# Nanobody design against a Microvirga DUF937 protein

The target was a DUF937 domain-containing protein from Microvirga.

Target sequence: MYGPSASSIDPSSPIAVAVGALLTSRGGKEHGEGLRQLLDRFIHCGHGAIAQSWVGLGDNQPVTPNHLEEALGPATIYALARQSGLPSQELLTELSRHLPGIVDKLTPLGQVPDAHKTHQPPEP

Starting nanobody, numbered sequentially along the chain: QVQLVESGGALVQPGGSLRLSCAASGFTFRDEKVRWYRQAPGKEREWVAGMSGFGGITSYEDSVKGRFTISRDDARNTVYLQMNSLKPEDTAVYYCNVRLFSSYWGQGTQVTVSS

Here is the predicted structure of the unmutated complex.
């Protein structure tokens, strides 16, 4: 059952492991880089508006297991399934349920953190 | 325990103003995006306004731009919706919302715009 709670996802749960693995990019651990790569995948498969809605301040659009299958591709799904211990179809279902809220939570400024800029403000 | 409590809804004439409040507890309020939604009878709940964590960015549904203003007071863990130039189509129950891996909603406050 879905339930509102302050901490509904166990960090060691299969879905938390899968999301962590999905958002870890090559070359760094910053959520901005992995999240940008995830958004790029959705953009390239034609579902960018869905993923971008999770980052913004408006209503989050739902995502289906089929959208995830298109965006992630079979190799990524296989790797995530192995790492999480979930069968691929269950992984896709769980990602479809949880990924929008997780991305929303990870983007408190309403935008993807810019991993290509240092943490310095722009020079005057 | 996450809790959101809306207040300030009332009956008001067209052209009038109201200020809604949403008091928040049970989480680190200033870190979170906050949103206002509204739901008229027989309609789906619709997004009205949103504000980023730390208060830097706001966004509004087109029909309320220029009339509604979202703001936050992090010291009081409260988000506000100032509603000016109210119209009968603004009649709805207004809800505040936060997303902490799950969505949390208040119980809502009724705004009625009628002559």

Every structure and outcome here was computed, with no measured affinity behind it.

## The binder surface facing target Leu57

The first step, G50A, was predicted to diminish binding and was dropped. Binder Gly50, in CDR2, had only grazed target Leu57. Alanine rested against that leucine, but binder Arg35 and Trp47 stopped doing so. Even a methyl group may have displaced the target loop from its other partners.

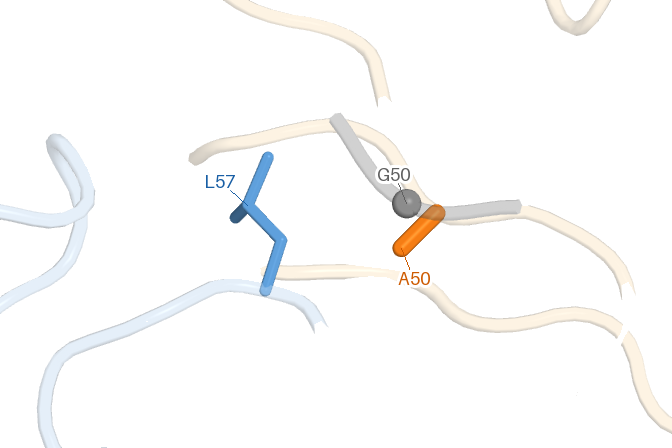
G50A is shown beside target Leu57, with the old side chain gray, the new one orange and the target blue. The close-ups each come from a single predicted structure, whose polar contacts are dashed; the description keeps to bonds found in a majority of the models.

G50W came out far behind in the prediction. The light contact with target Leu57 gave way to a complex that could not be modelled reliably. Together with the alanine result, this suggested that there was little room for a side chain at binder position 50.

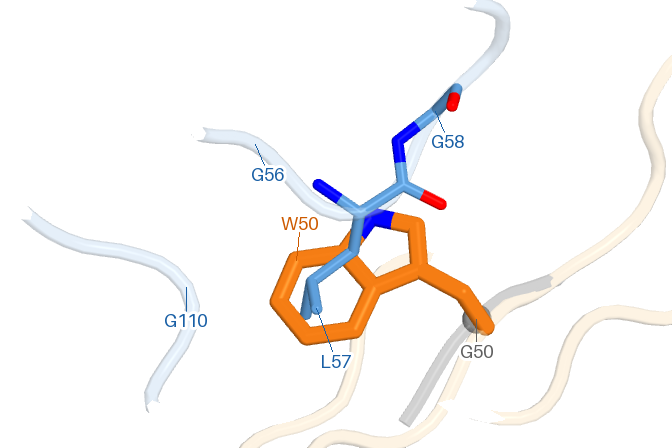
G50W is overlaid on the parent pose near target Gly56, Leu57 and Gly58.

## CDR3 and the target helix

F54Y+S102N+Y104S left predicted binding about the same, so the starting design remained the parent sequence. Binder Tyr54 lay against target Leu109 and Pro121, where phenylalanine had only brushed Leu109, and Asn102 came just within reach of target Ala6 and Ser7. Replacing binder Tyr104 removed its contacts with target Pro4 and Ala6, including a backbone hydrogen bond. Either those contacts mattered little or gains offset losses.

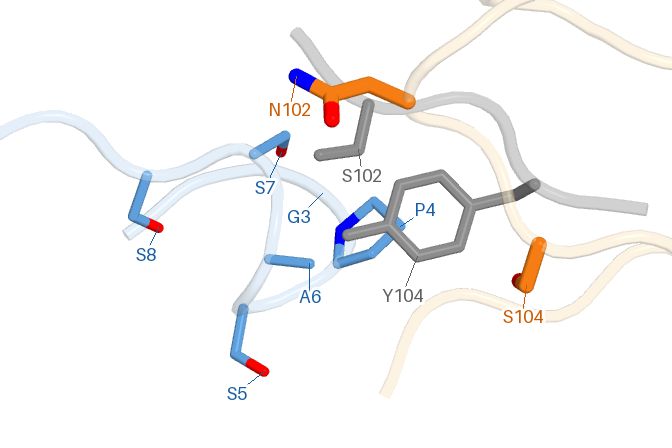
Y104S+S102N is shown with the target stretch from Gly3 to Ser8.

R99Q+F101D was predicted to boost binding, and both edits entered the parent sequence. Binder Arg99 had formed a salt bridge with target Asp59 and touched Asp104. In a shifted pose, Gln99 sat against Gly101 and Asp104 of the target helix. Binder Phe101 had covered target Ile9, Ile102 and Lys105, whereas Asp101 found no stable partner. These mostly lost contacts did not explain the gain, and neither edit was tested alone.

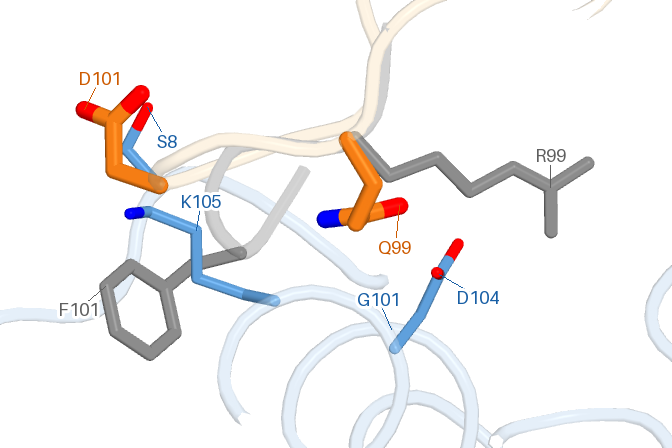
R99Q+F101D is shown near target Gly101, Asp104 and Lys105, with the old binder overlaid on the new pose.

R30N+D31L+Q99Y was inferior by the score. The CDR1 edits changed little: binder position 30 stayed free of stable contact, and position 31 still skimmed target Pro108. Binder Tyr99 kept target Gly101 but lost Asp104, and binder Phe54 lost a contact with target Pro122. The aromatic ring may have suited the helix less well than glutamine, though its effect was not isolated.

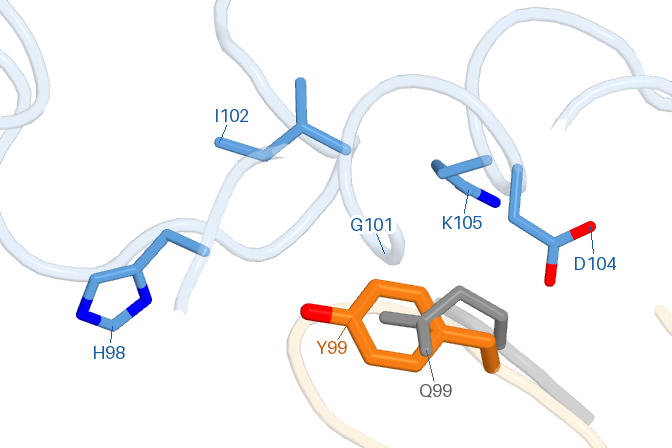
Q99Y is shown with target His98, Gly101, Asp104 and Lys105.

## CDR1 and the neighbouring CDR3 edge

K33N was predicted to be very harmful. Binder Lys33 had formed a salt bridge with target Asp104 and hydrogen bonds to the backbone of target Trp54, Val55, Gly56, Asp104 and Thr107, while lying against Leu57 and Pro108. It thus joined separate stretches of the target chain. Asparagine yielded no dependable pose, probably because a short, neutral amide could replace neither the reach nor the charge.

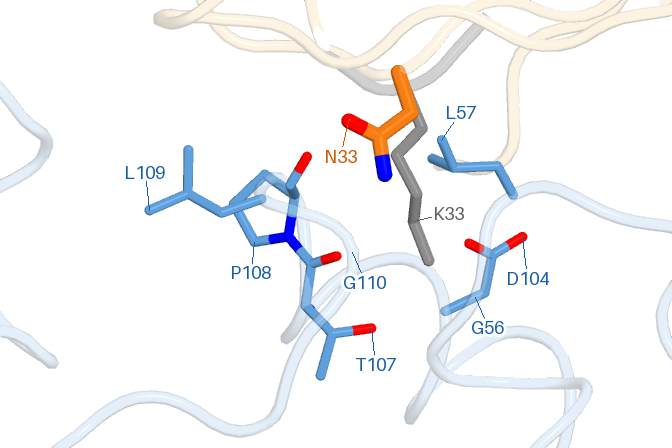
K33N is overlaid on the parent pose among target Gly56, Leu57, Asp104 and Thr107.

D31R+L100A was predicted to be harmless, but offered no gain and was not kept. Before and after, binder position 31 only grazed target Pro108, and position 100 only grazed target Lys105. Binder Glu32 lost its salt bridge to that lysine, which hinted that this charge pair was dispensable here.

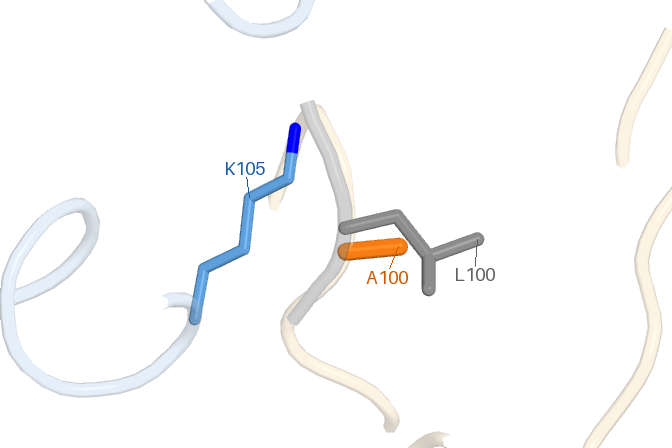
L100A is shown beside target Lys105.

With D101Y, the design came out level in the prediction, and the parent sequence kept aspartate. Binder Tyr101 reached target Ile102 and Lys105, much as the original phenylalanine had, where Asp101 had made no lasting contact. Restoring an aromatic ring against this helix apparently brought no net benefit.

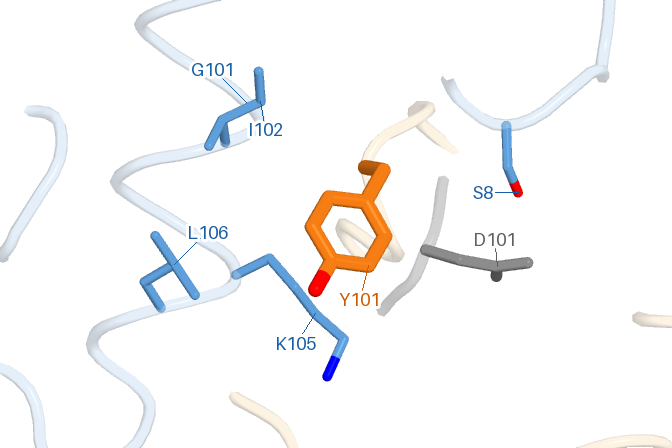
D101Y is shown with target Ser8, Ile102 and Lys105.

The D31E+L100M variant was predicted to bind more weakly. Binder Glu31 stayed at the fringe of target Pro108, while Met100 exchanged a faint contact with target Lys105 for equally faint ones with Ser7, Gly101 and Ile102. The pose shifted, bringing binder Arg35 against target Leu57 and binder Asp101 against target Ser7. Binder Phe54 lost target Pro122, but that had also happened in the two preceding neutral steps, so the contacts gave no clear cause.

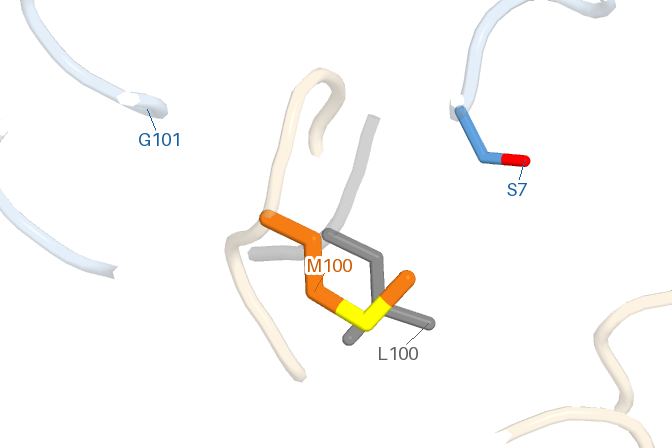
L100M is shown near target Ser7 and Gly101, with the old binder overlaid on the new pose.

D31N+K33R was far inferior by the score. No trustworthy pose remained to compare with the hydrogen-bond network of binder Lys33. Since position 31 was peripheral, arginine was the likelier cause: it kept the positive charge, but its broad, flat guanidinium group may not have fitted a site that held lysine's compact tip.

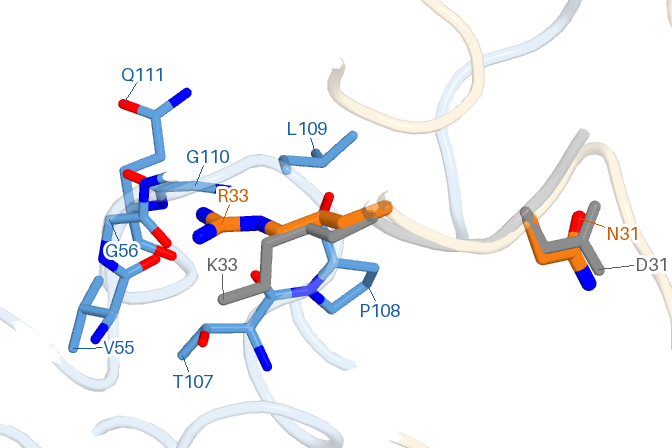
D31N+K33R is overlaid on the parent pose near target Val55 to Leu57 and Thr107 to Gln111.

## The target loop from Gly56 to Asn60

I57W was predicted to diminish binding sharply. Binder Ile57, in CDR2, had rested on target Leu57, while tryptophan lay against target His119 instead. The bulky ring probably could not occupy isoleucine's place beside the loop, and its new contact did not appear to compensate.

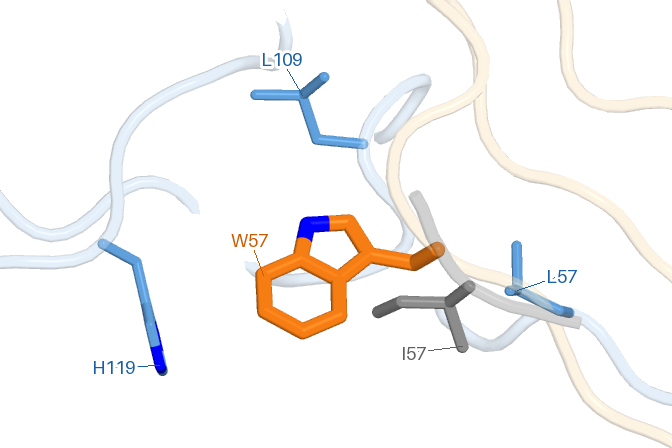
I57W is shown with target Leu57, Leu109 and His119.

R35Q fell far behind the parent sequence in the prediction. Binder Arg35, in CDR1, had hydrogen-bonded to target Asn60 and the backbone of Gly56, Leu57 and Gly58, while forming a salt bridge with target Asp104. The glutamine variant could not be placed with confidence. A shorter, uncharged side chain presumably could not span loop and helix as arginine did.

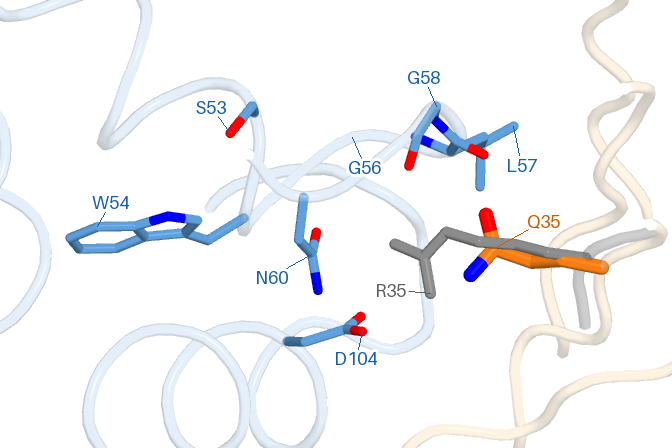
R35Q is overlaid on the parent pose near target Gly56, Leu57, Gly58, Asn60 and Asp104.

For K33L+G50N+M51Y, the prediction was much weaker binding. No reliable complex emerged. Leucine removed the charged hydrogen-bond donor at binder position 33, while positions 50 and 51, both previously in slight contact with target Leu57, became bulkier. Earlier steps made K33L and G50N plausible causes and left the effect of M51Y unknown.

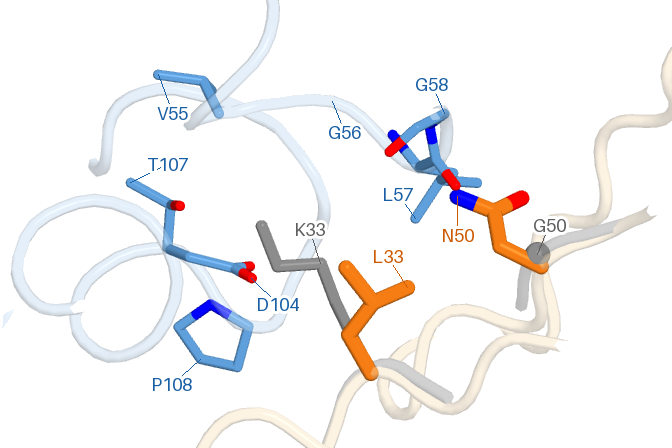
K33L+G50N is overlaid on the parent pose near target Leu57, Asp104 and Thr107.

## CDR2 against target Pro108 and Leu109

G53A came out ahead in the prediction and joined the parent sequence. Binder Gly53 had shared a main-chain hydrogen bond with target Pro108. Alanine preserved that bond and added packing against the proline, although binder Arg35 lost its hydrogen bond to target Asn60. The methyl group likely filled a small nonpolar gap, and it may also have steadied CDR2.

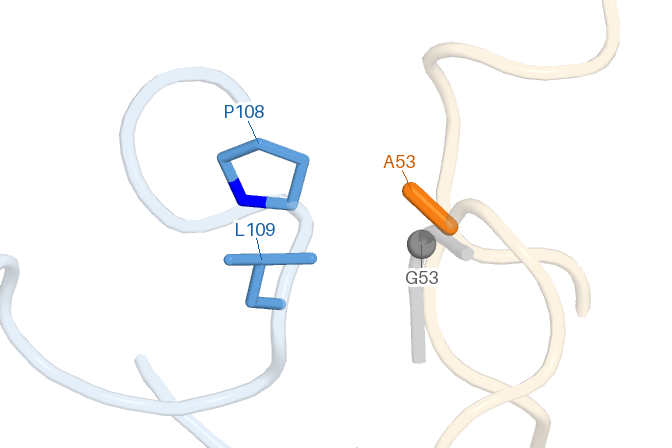
G53A is shown beside target Pro108 and Leu109.

A53L+I57M+S102A was predicted to be strongly harmful. Binder Leu53 retained alanine's contacts with target Pro108 and also reached Leu109, which binder Phe54 ceased to cover. Binder Met57 still met target Leu57, and Ala102 lost serine's marginal contact with target Ser7. Leucine may have crowded CDR2, but these modest contact changes did not account for so large a drop or single out an edit.

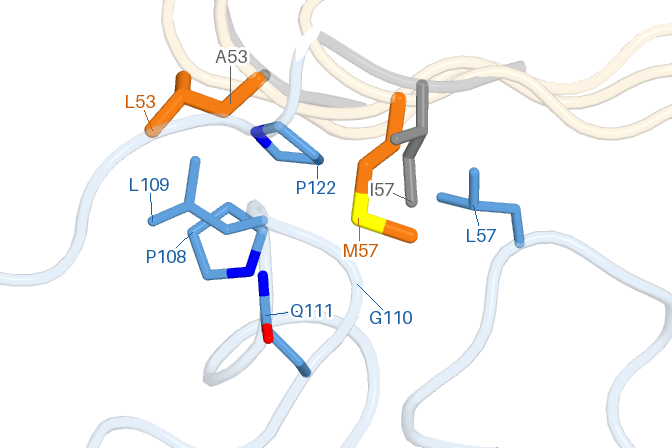
A53L+I57M is shown with target Leu57, Pro108 and Leu109.

F54G+I57R+S102R was superior by the score, and all three edits passed into the parent sequence. Binder Gly54 gave up phenylalanine's contact with target Leu109, while Arg57 traded isoleucine's packing on target Leu57 for a hydrogen bond to the Leu109 backbone. Binder Arg102 had no stable partner, where serine had brushed target Ser7. Removing the ring may have let the flexible arginine reach the backbone, but the edits were not tested separately.

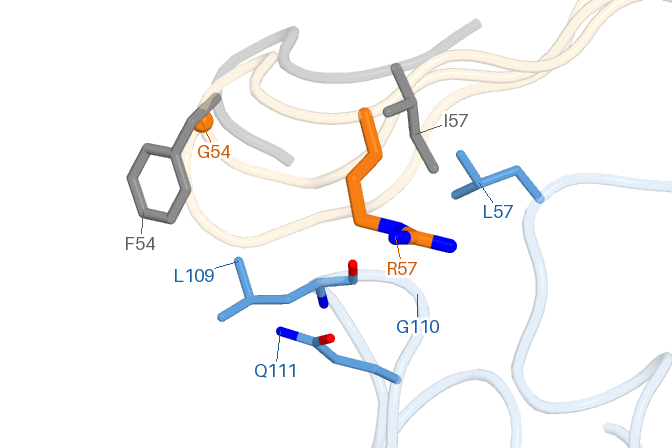
F54G+I57R is shown with target Leu57, Leu109, Gly110 and Gln111.

G54Y+G56I+Q99N was predicted to diminish binding. Where neither binder glycine had held a contact, Tyr54 lay against target Leu109 and Ile56 touched it lightly. Binder Asn99 hydrogen-bonded to target Asp104 but lost glutamine's packing on the helix, and binder Glu32 no longer lay against target Lys105. A looser fit along the helix was one possible cause, and reduced CDR2 flexibility another.

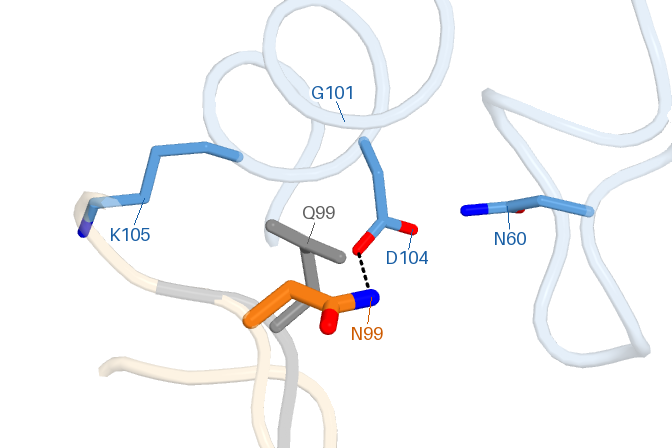
Q99N is shown with target Asn60, Gly101, Asp104 and Lys105.

## The site around target Asp104

The K33A variant was predicted to bind far more weakly. Binder Ala33 kept only the contact with target Pro108, losing lysine's hydrogen bonds and its salt bridge to target Asp104. Binder Arg35 and Ser52 gained contact with target Leu57 without making up the difference. This single edit supported the inference that lysine's polar network was central to the interface.

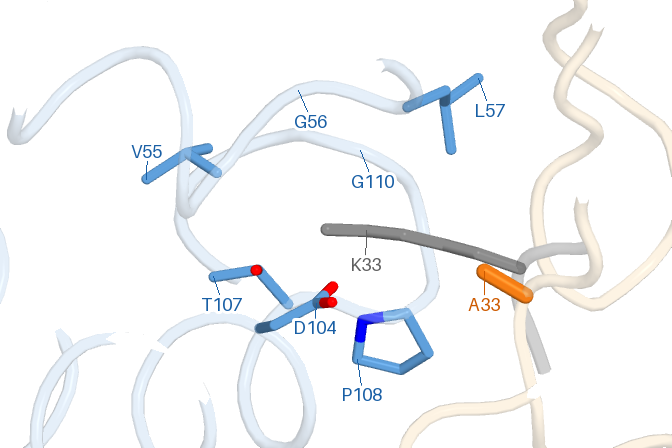
K33A is shown among target Gly56, Leu57, Asp104, Thr107 and Pro108.

K33T+R35T+D101N came out far behind in the prediction. In the parent sequence, binder Lys33 and Arg35 both paired with target Asp104, and binder Asp101 by then touched target Ser7 and hydrogen-bonded to Ser8. The variant had no credible pose, most likely because short, neutral threonines could replace neither basic side chain.

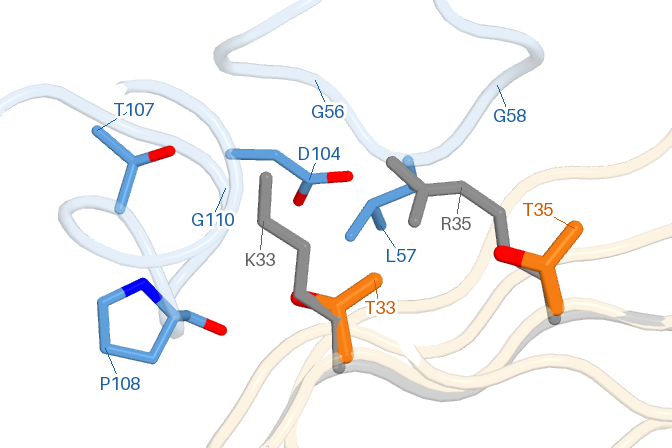
K33T+R35T is overlaid on the parent pose near target Gly56, Leu57, Gly58 and Asp104.

## The whole interface

The best design carried G53A+F54G+I57R+R99Q+F101D+S102R. It came out far ahead of the starting nanobody in the prediction, with a confidently modelled interface.

Final sequence: QVQLVESGGALVQPGGSLRLSCAASGFTFRDEKVRWYRQAPGKEREWVAGMSAGGGRTSYEDSVKGRFTISRDDARNTVYLQMNSLKPEDTAVYYCNVQLDRSYWGQGTQVTVSS

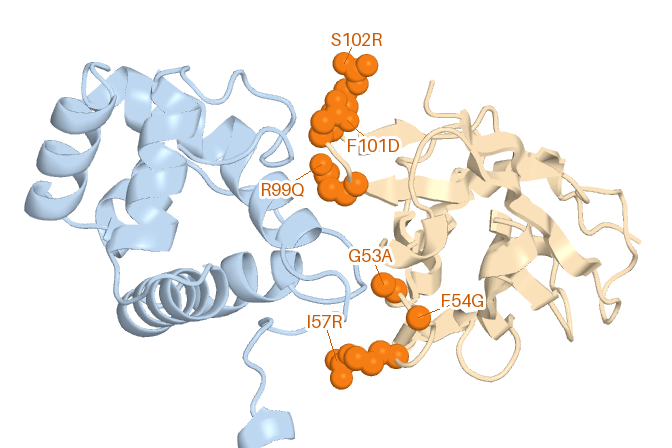
The final complex is shown with the target pale blue, the binder pale orange and the side chains changed from the start as orange spheres.

Above all, the predictions favored lysine at binder position 33 and arginine at 35, which linked target Asp104 to the backbone around target Leu57. Binder Tyr37, Trp47, Ser52 and Ser59 also met the target loops, but were never varied.

In CDR2, the predictions favored glycine at 50 and a small nonpolar side chain, alanine, at 53 against target Pro108. Binder Arg57, reaching the target Leu109 backbone, was favored in combination with Gly54 and Arg102. In CDR3, glutamine at 99 against the target helix was favored together with Asp101, although tyrosine served about as well at 101.

The predictions argued against replacing binder Lys33 or Arg35, adding a side chain at 50, or placing tryptophan at 57. Leucine at 53 and tyrosine or asparagine at 99 were also disfavored, though only alongside other edits. Extra aromatic contact brought no predicted gain in any variant tried, and close-fitting side chains that bonded to the target's backbone appeared to matter more.